# Editing a nanobody against an aldehyde-activating protein

A methionine, flexible and hydrophobic, lay on the target just where the starting nanobody's framework met its third binding loop, CDR3. That target was an aldehyde-activating protein from a Pseudomonadota bacterium.

Target sequence: MSMSYQGGCACGAIRYEISAEPLASVDCYCRDCQKESGTGHESHMVFPHAAVKLIGRGKGWEMTADSGNKKTRFFCSTCGSPVYMTFGMMPDMFAIRAASLDDPSRYNPQVITYKKRAHAWAQLNPNVPAFDEMPLR

Starting nanobody (VHH): QVQLQESGGGLVQAGGSLRLSCAASGSTSSINNYGWYRQAPGKQRELVAVISKSYTYYADSVKGRFTISRDNAKNTVYLQMDSLRPEDTAVYYCNALAFGHDMLGYWGQGTQVTVSS

Computed backbone of the complex, before any changes:
């Protein structure tokens, strides 16, 4: 049985333990992801929601993606750390920010989206499949 | 687009087995994972199993009894269901997901599985 994935916000008010392997690992370079992360991209891992034990509660910010799908990004209201996301059309999925892991070295991106929005200072791994927008454009 | 067609459902006695198939066509090269979901009358749809390039996931209620697999050459995903119970009765749906900034999902029309005691 694989070791669980554990993590949370900087102050510890939000913690998670996830007893499954990720279903997807994504580096996204879109402008919304840049603004949320505060750097040139966002790295996240998607998991089955049923495998997630969450202690504490993030404050949510909901947006509607181009597909009409509602995404809610959760951050810690105490320390400001962005931690996880949920999806309105797929409530069975739960995503974490890779930077919120206790051991971020366990993150291994499988796909890069919105490559065309990457800034010149971004360092993209050439061995990861990359798309100018979403993979099914 | 991606189109999904399920097959293999039917009526089976408790303890028996069925194998569901999901044939995928269209722009499938960018799909991150395929999954099987089920919905019994009067209940919410629930996740049964997911397969990605590297990993599988099973709901606790089906672990050890169900196996998800894929044949990349045929673009087909399978759900082998063994030791079936009446509680497994539901419409089973195939799902395909691509993740990025957005999440793109495609669903089949469903196939009925009925398990009699």
């Amino acid at each position: 049985m694989s070791m669980s994935y554990q993590g949370g916000c900087a102050c510890g008010a939000i913690r998670y333990e996830i007893s499954a392997e990720p279903l997807a690992s994504v580096d996204c370079y879109c402008r919304d992801c840049q603004k949320e992360s505060g750097t040139g991209h966002e790295s996240h891992m998607v998991f089955p929601h049923a495998a997630v034990k969450l202690i504490g509660r993030g404050k949510g910010w909901e947006m509607t993606a181009d597909s009409g799908n509602k995404k809610t990004r959760f951050f810690c209201s105490t320390c400001g750390s962005p931690v996880y996301m949920t999806f309105g059309m797929m409530p069975d999925m739960f995503a974490i920010r890779a930077a919120s892991l206790d051991d971020p070295s366990r993150y291994n991106p499988q796909v890069i989206t919105y490559k065309k929005r990457a800034h010149a200072w971004a360092q993209l791994n050439p061995n990861v499949p990359a798309f100018d927008e979403m993979p099914l454009r | 687009q991606v189109q999904l067609q399920e097959s293999g459902g039917g009526l089976v006695q408790a303890g028996g087995s069925l194998r569901l198939s999901c044939a995928a066509s269209g722009s499938t090269s960018s799909i991150n994972n395929y999954g099987w979901y089920r919905q019994a009358p009067g209940k919410q749809r629930e996740l049964v199993a997911v397969i990605s390039k590297s990993y599988t996931y099973y709901a606790d209620s089906v672990k050890g009894r169900f196996t998800i697999s894929r044949d990349n050459a045929k673009n087909t995903v399978y759900l082998q269901m063994d030791s079936l119970r009446p509680e497994d009765t539901a419409v089973y749906y195939c799902n395909a997901l691509a993740f990025g900034h957005d999440m793109l999902g495609y669903w089949g029309q469903g196939t009925q599985v009925t398990v009699s005691s």

Every structure and binding outcome here was computed rather than measured. Residues are numbered sequentially along each chain, not by an antibody convention.

The methionine was target Met90, part of a nonpolar patch with Val46, Phe87 and Met93. The binder's CDR3 covered this patch, while CDR2 met target Ala20, Glu21, Leu23 and Pro48. A script chose the edits, making each on the best design so far, called the reference.

## Step 1: Gly100→Asp and Asp102→Asn

The binder with Gly100→Asp and Asp102→Asn was predicted to bind far less avidly than the starting reference. In CDR3, Gly100 had grazed target Val26, His44, Thr113 and Met134, while Asp102 had hydrogen-bonded to target Ser67. The variant could not be placed reliably. Burying a charge at position 100 may have been costly, but neither edit was tested alone.

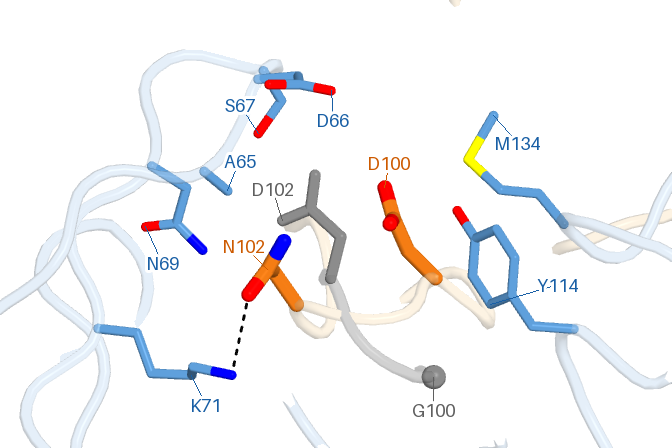
Gly100→Asp and Asp102→Asn near target Ala65, Ser67 and Met134, with old side chains gray, new ones orange and target residues blue. In every panel, a dashed line is a polar contact in that particular model; the text follows the consensus of the predictions, so the two can differ.

## Step 2: Asn33→Gln

With Asn33→Gln, predicted affinity decreased sharply. Asn33, in CDR1, had only brushed target Leu23, and the variant had no trustworthy pose. Glutamine keeps the amide but adds a methylene, so space may have been limited, although so faint a contact explained little.

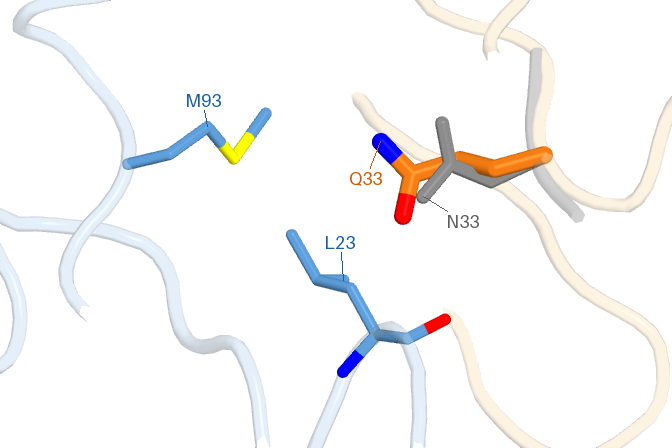
Asn33→Gln near target Leu23 and Met93, with the variant laid onto the earlier pose.

## Step 3: Tyr55→Gly

The modelled grip of the Tyr55→Gly variant tightened, and it became the reference. The CDR2 tyrosine had rested against target Glu21, whereas glycine made no lasting contact. Hydrogen bonds appeared from binder Ser54 to target Gln110 and from the binder's Gly100 backbone to target His44, while binder Ser30 lost its bond to the backbone of target Pro135. Removing the ring perhaps let the loops settle differently.

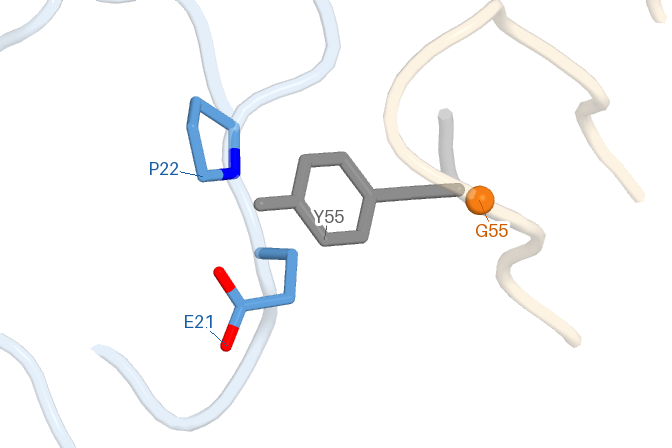
Tyr55→Gly beside target Glu21 and Pro22.

## Step 4: Asn33→Ser and Gly100→Ser

The binder with Asn33→Ser and Gly100→Ser was expected to bind more avidly than the reference, and both edits were kept. Ser33 still only skimmed target Leu23. Position 100 exchanged its backbone hydrogen bond to target His44 for packing against target Thr113, and binder Met103 gained target Val46 and Met93. Serine may have filled a small gap beside CDR3, but the credit could not be divided.

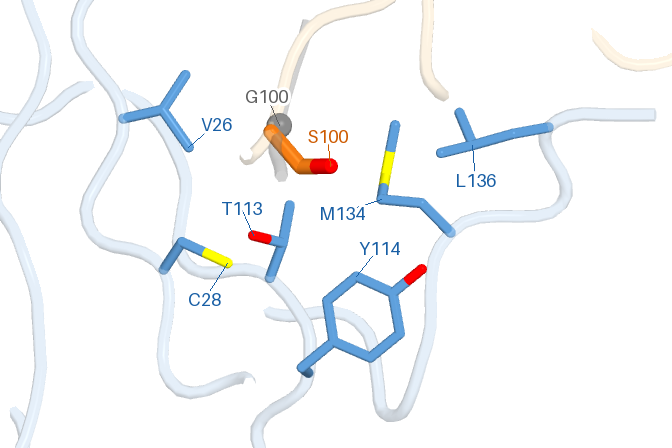
Gly100→Ser among target Val26, Thr113, Tyr114 and Met134.

## Step 5: Met103→Ala and Leu104→Met

After Met103→Ala and Leu104→Met, computed affinity fell steeply. In CDR3, Met103 had lain across target Val46, Phe87, Met90 and Met93. Alanine kept the backbone hydrogen bond to target Asn69 but no longer reached Val46 or Met93. Position 104 moved from target Leu136 to the polar Ser67. Both edits gave up hydrophobic contact, a plausible cause of the decline.

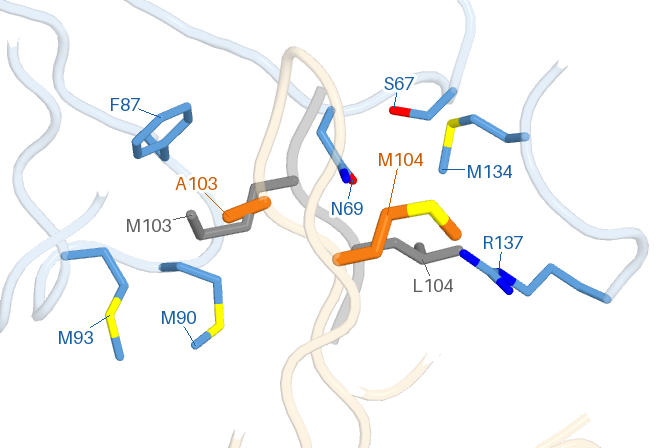
Met103→Ala and Leu104→Met near target Ser67, Phe87, Met90 and Met93.

## Step 6: Tyr57→Asn and Phe99→Leu

With Tyr57→Asn and Phe99→Leu, the predicted grip loosened greatly. Tyr57, in CDR2, had met target Ala20 and Pro48, while Phe99, in CDR3, had nestled among target Ala24, Val26, His44, Val46 and Phe87. No dependable pose emerged. Losing either broad aromatic surface could have been responsible.

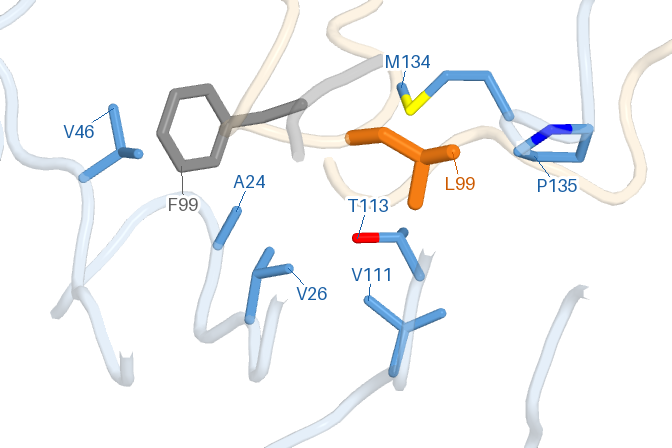
Phe99→Leu near target Ala24, Val26 and Val46.

## Step 7: Tyr57→Glu and Leu104→Gly

The binder carrying Tyr57→Glu and Leu104→Gly was predicted to bind much less avidly than the reference. Its placement was uncertain, leaving only the old contacts as a guide. Glutamate put a charge where a ring had faced nonpolar target Ala20 and Pro48, and glycine removed the side chain that had met target Leu136. Either might have hurt.

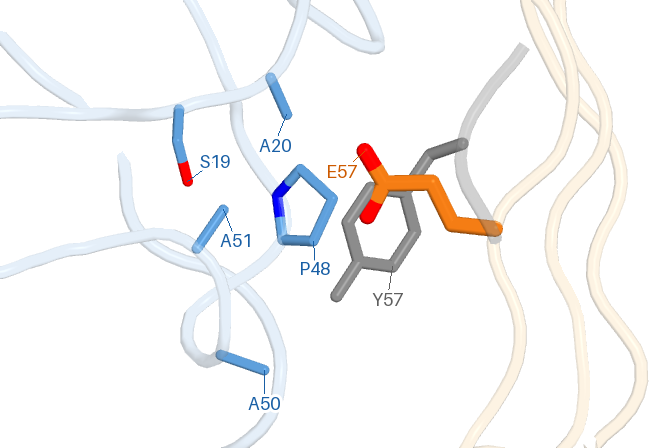
Tyr57→Glu near target Ala20, Pro48 and Ala51.

## Step 8: Ser29→Trp and Ser33→Trp

With Ser29→Trp and Ser33→Trp, expected affinity dropped far below the reference's. Both CDR1 serines had hardly touched the target. Trp29 now reached target Phe131 and Pro135, and Trp33 met target Leu23, Ala24, Val46 and Met93. However, binder Phe99 and Met103 lost target Val46, and binder Leu97 lost target Met93. The added bulk seemingly competed with CDR3 for the same surface.

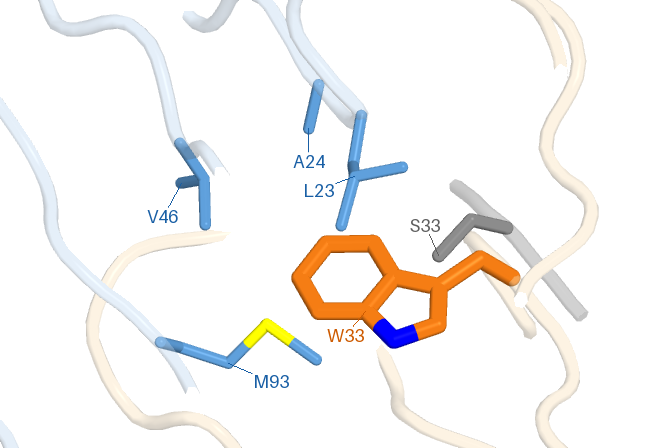
Ser33→Trp among target Leu23, Ala24, Val46 and Met93.

## Step 9: Asn32→Pro and Ser33→Lys

The computed grip of the Asn32→Pro and Ser33→Lys variant loosened severely. Asn32, in CDR1, had rested on target Ala24, with binder Ser33 near target Leu23, and no convincing pose remained. Proline restricts the backbone, and lysine brings a long, charged chain toward a nonpolar patch, so both were suspects.

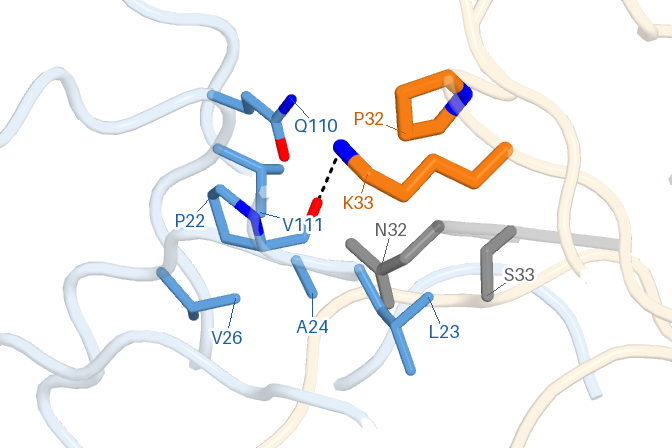
Asn32→Pro and Ser33→Lys near target Leu23, Ala24 and Val111.

## Step 10: Phe99→Val

The binder with Phe99→Val was expected to bind less avidly than the reference. Valine touched target Val111 instead of the pocket lined by target Ala24, Val26, His44, Val46 and Phe87. Binder Asn32 gained a hydrogen bond to the backbone of target Leu23, evidently too little compensation. Though hydrophobic, valine was probably too short to replace the ring.

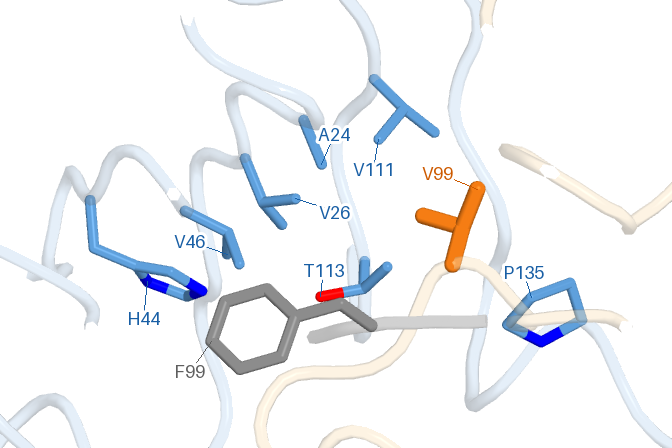
Phe99→Val among target Val26, His44, Val46 and Val111.

## Step 11: Asn32→Leu and His101→Tyr

Following Asn32→Leu and His101→Tyr, predicted affinity decreased greatly. Leu32 preserved the contact with target Ala24. In CDR3, His101 had fitted against target Cys28, Cys30, Cys33 and Tyr114, with a backbone hydrogen bond to target Lys71, but tyrosine merely grazed target Asp32 and Tyr114. The larger ring may not have fitted this cysteine-rich corner, although its effect was not isolated.

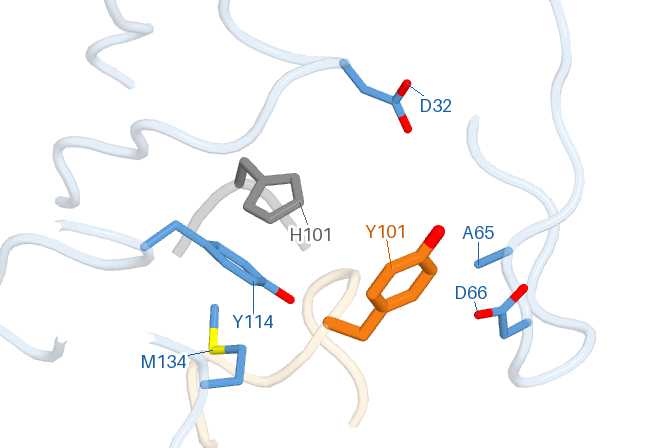
His101→Tyr near target Asp32, Ala65 and Tyr114, with the old binder laid onto the new pose.

## Step 12: Tyr57→His

The modelled grip of the Tyr57→His variant loosened sharply. Histidine retained target Pro48 but lost target Ala20, while binder Ser54 gained a hydrogen bond to the backbone of target Pro22. This single edit suggested that the site favored tyrosine's broad ring over smaller, more polar groups, consistent with steps 6 and 7.

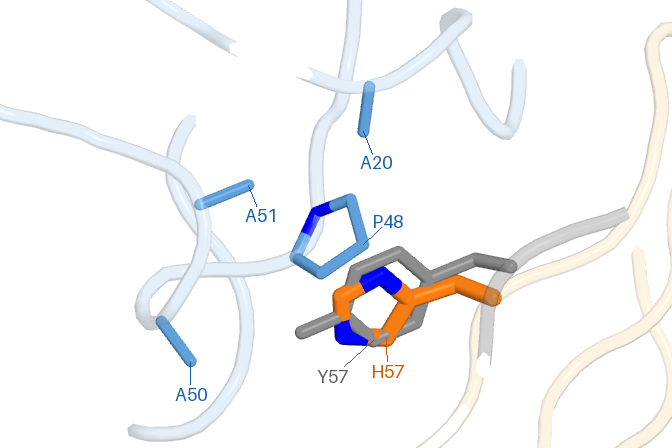
Tyr57→His beside target Ala20, Pro48 and Ala51.

## Step 13: Asn32→Pro

The binder with Asn32→Pro alone was predicted to bind far less avidly than the reference. Position 32 shifted from target Ala24 to Val111, and the binder's framework contact with target Asp92 passed from Tyr37 to Leu47. Proline may have reshaped CDR1 and tilted the binder. It was damaging even without the lysine of step 9.

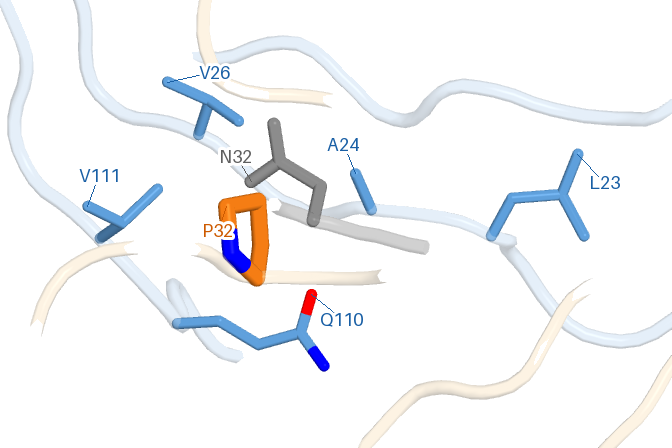
Asn32→Pro near target Ala24, Gln110 and Val111.

## Step 14: Thr56→Ala and Leu97→Phe

With Thr56→Ala and Leu97→Phe, computed affinity increased, and both edits entered the reference. Position 56, in CDR2, had no persistent target contact before or after. In CDR3, Phe97 kept leucine's contacts with target Met90 and Met93 and added Leu23 and Val46. Binder Tyr57 gained target Ala51, and binder Ser54 switched its hydrogen bond from target Gln110 to the Pro22 backbone. Fuller hydrophobic packing or a resettled CDR2 could have explained the gain.

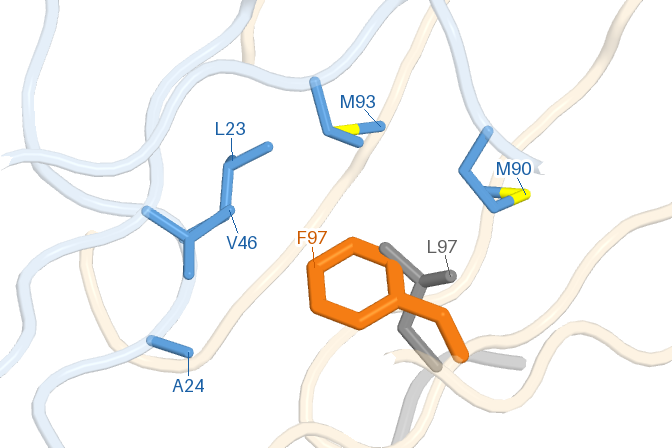
Leu97→Phe among target Leu23, Val46, Met90 and Met93.

## Step 15: Phe97→Leu and Met103→Val

With Phe97→Leu and Met103→Val, the predicted grip neither tightened nor loosened appreciably, and the reference stood. Position 97 gave up target Leu23 and Val46, while position 103 lost target Met93 and its backbone bond to target Asn69. Meanwhile, binder Tyr37 picked up target Met90, and binder Phe99 shifted toward target Ala24 and Met93. This repacking perhaps offset the losses.

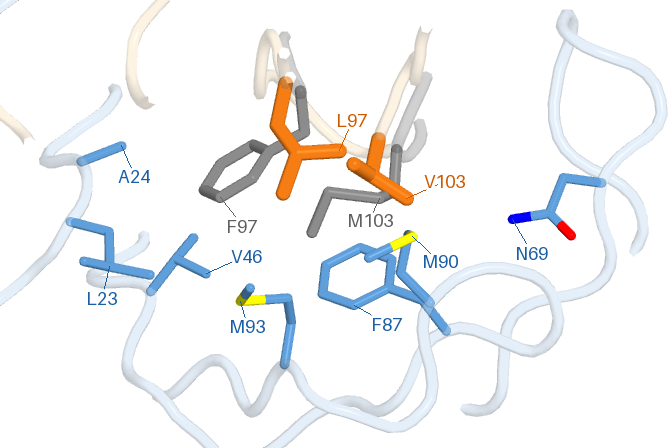
Phe97→Leu and Met103→Val near target Leu23, Phe87, Met90 and Met93.

## Step 16: Met103→Val

The binder with only Met103→Val was expected to bind less avidly than the reference. Valine again kept target Phe87 and Met90 but lost Met93 and the bond to Asn69, suggesting that methionine's reach helped. Since valine had been tolerated alongside binder Leu97, the preferences at positions 97 and 103 appeared to depend on each other.

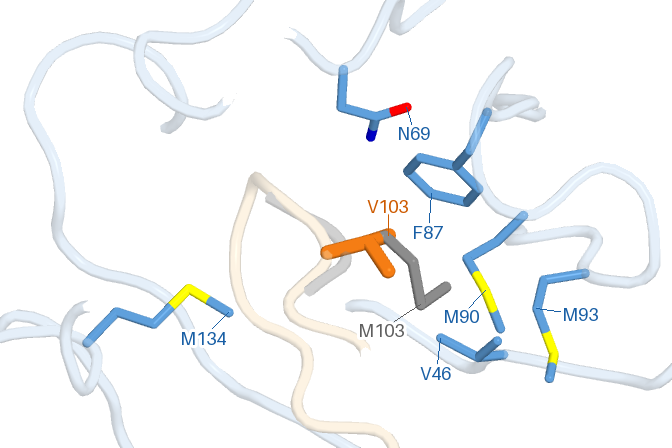
Met103→Val near target Asn69, Phe87, Met90 and Met93.

## Step 17: Phe99→Val

When Phe99→Val was made on the current reference, predicted affinity fell steeply. The ring had contacted target Val26, His44, Val46, Met85 and Phe87, whereas valine reached only Val26 and Val111. Binder Met103 also lost target Met93. An underfilled pocket was again the likely cause, with a larger penalty than in step 10.

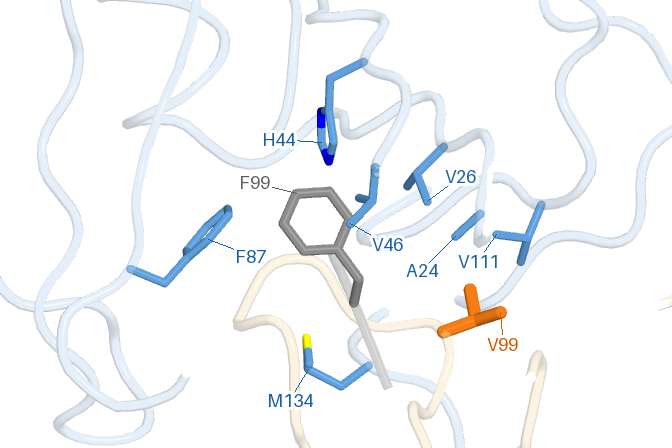
Phe99→Val among target Val26, His44, Phe87 and Val111.

## Step 18: Phe99→Val and Met103→Val

The modelled grip of the Phe99→Val and Met103→Val variant loosened, though less than with Phe99→Val alone. Val99 met target Ala24, Val26 and Val46, and Val103 lost target Met93 but kept its backbone bond to Asn69. Hydrogen bonds formed from binder Ser33 to the target's Leu23 backbone and from the binder's Ser100 backbone to target His44. These may have cushioned the loss, as the separate penalties did not simply add.

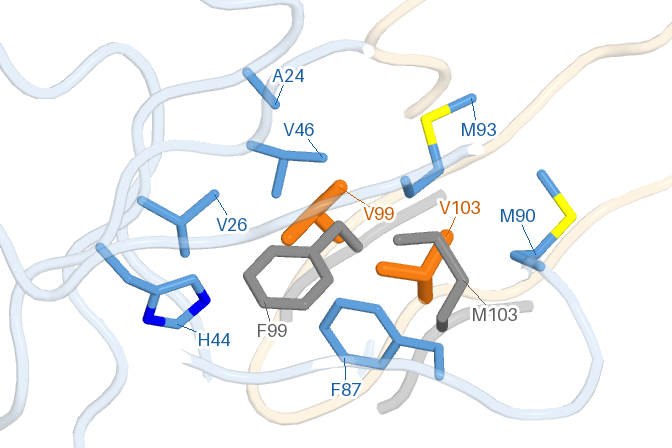
Phe99→Val and Met103→Val near target Val26, Val46, Phe87 and Met90.

## The final design and what the target favored

The best design came from step 14 and was predicted to bind far more strongly than the start, with a confidently modelled interface. It carried Asn33→Ser, Tyr55→Gly, Thr56→Ala, Leu97→Phe and Gly100→Ser.

Final sequence: QVQLQESGGGLVQAGGSLRLSCAASGSTSSINSYGWYRQAPGKQRELVAVISKSGAYYADSVKGRFTISRDNAKNTVYLQMDSLRPEDTAVYYCNAFAFSHDMLGYWGQGTQVTVSS

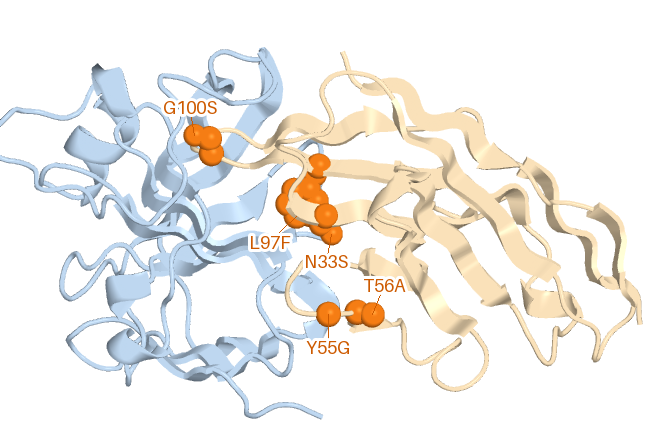
The final complex, with the target pale blue, the binder pale orange and side chains that differ from the start as orange spheres.

The predictions favored a CDR3 that filled the target's hydrophobic patch, with an aromatic ring at binder position 99 against target Val26, His44, Val46 and Phe87. Nonpolar residues at binder positions 97 and 103 covered target Met90 and Met93. Phenylalanine paired with methionine served well there, as did leucine paired with valine. In CDR2, the clearest preference was for tyrosine at 57, against target Ala20 and Pro48, and glycine was favored over tyrosine at 55.

Less certain, because they were edited only in pairs, were the binder's small Ser100 beside target Thr113, its compact His101 against the target cysteines, its Asp102 hydrogen-bonding to target Ser67, and its hydrophobic Leu104 on target Leu136.

The predictions disfavored proline at binder position 32, smaller replacements at 57 or 99, and every variant with a long or bulky residue at 33. New contacts appeared to be of little use when they displaced CDR3 from the hydrophobic patch.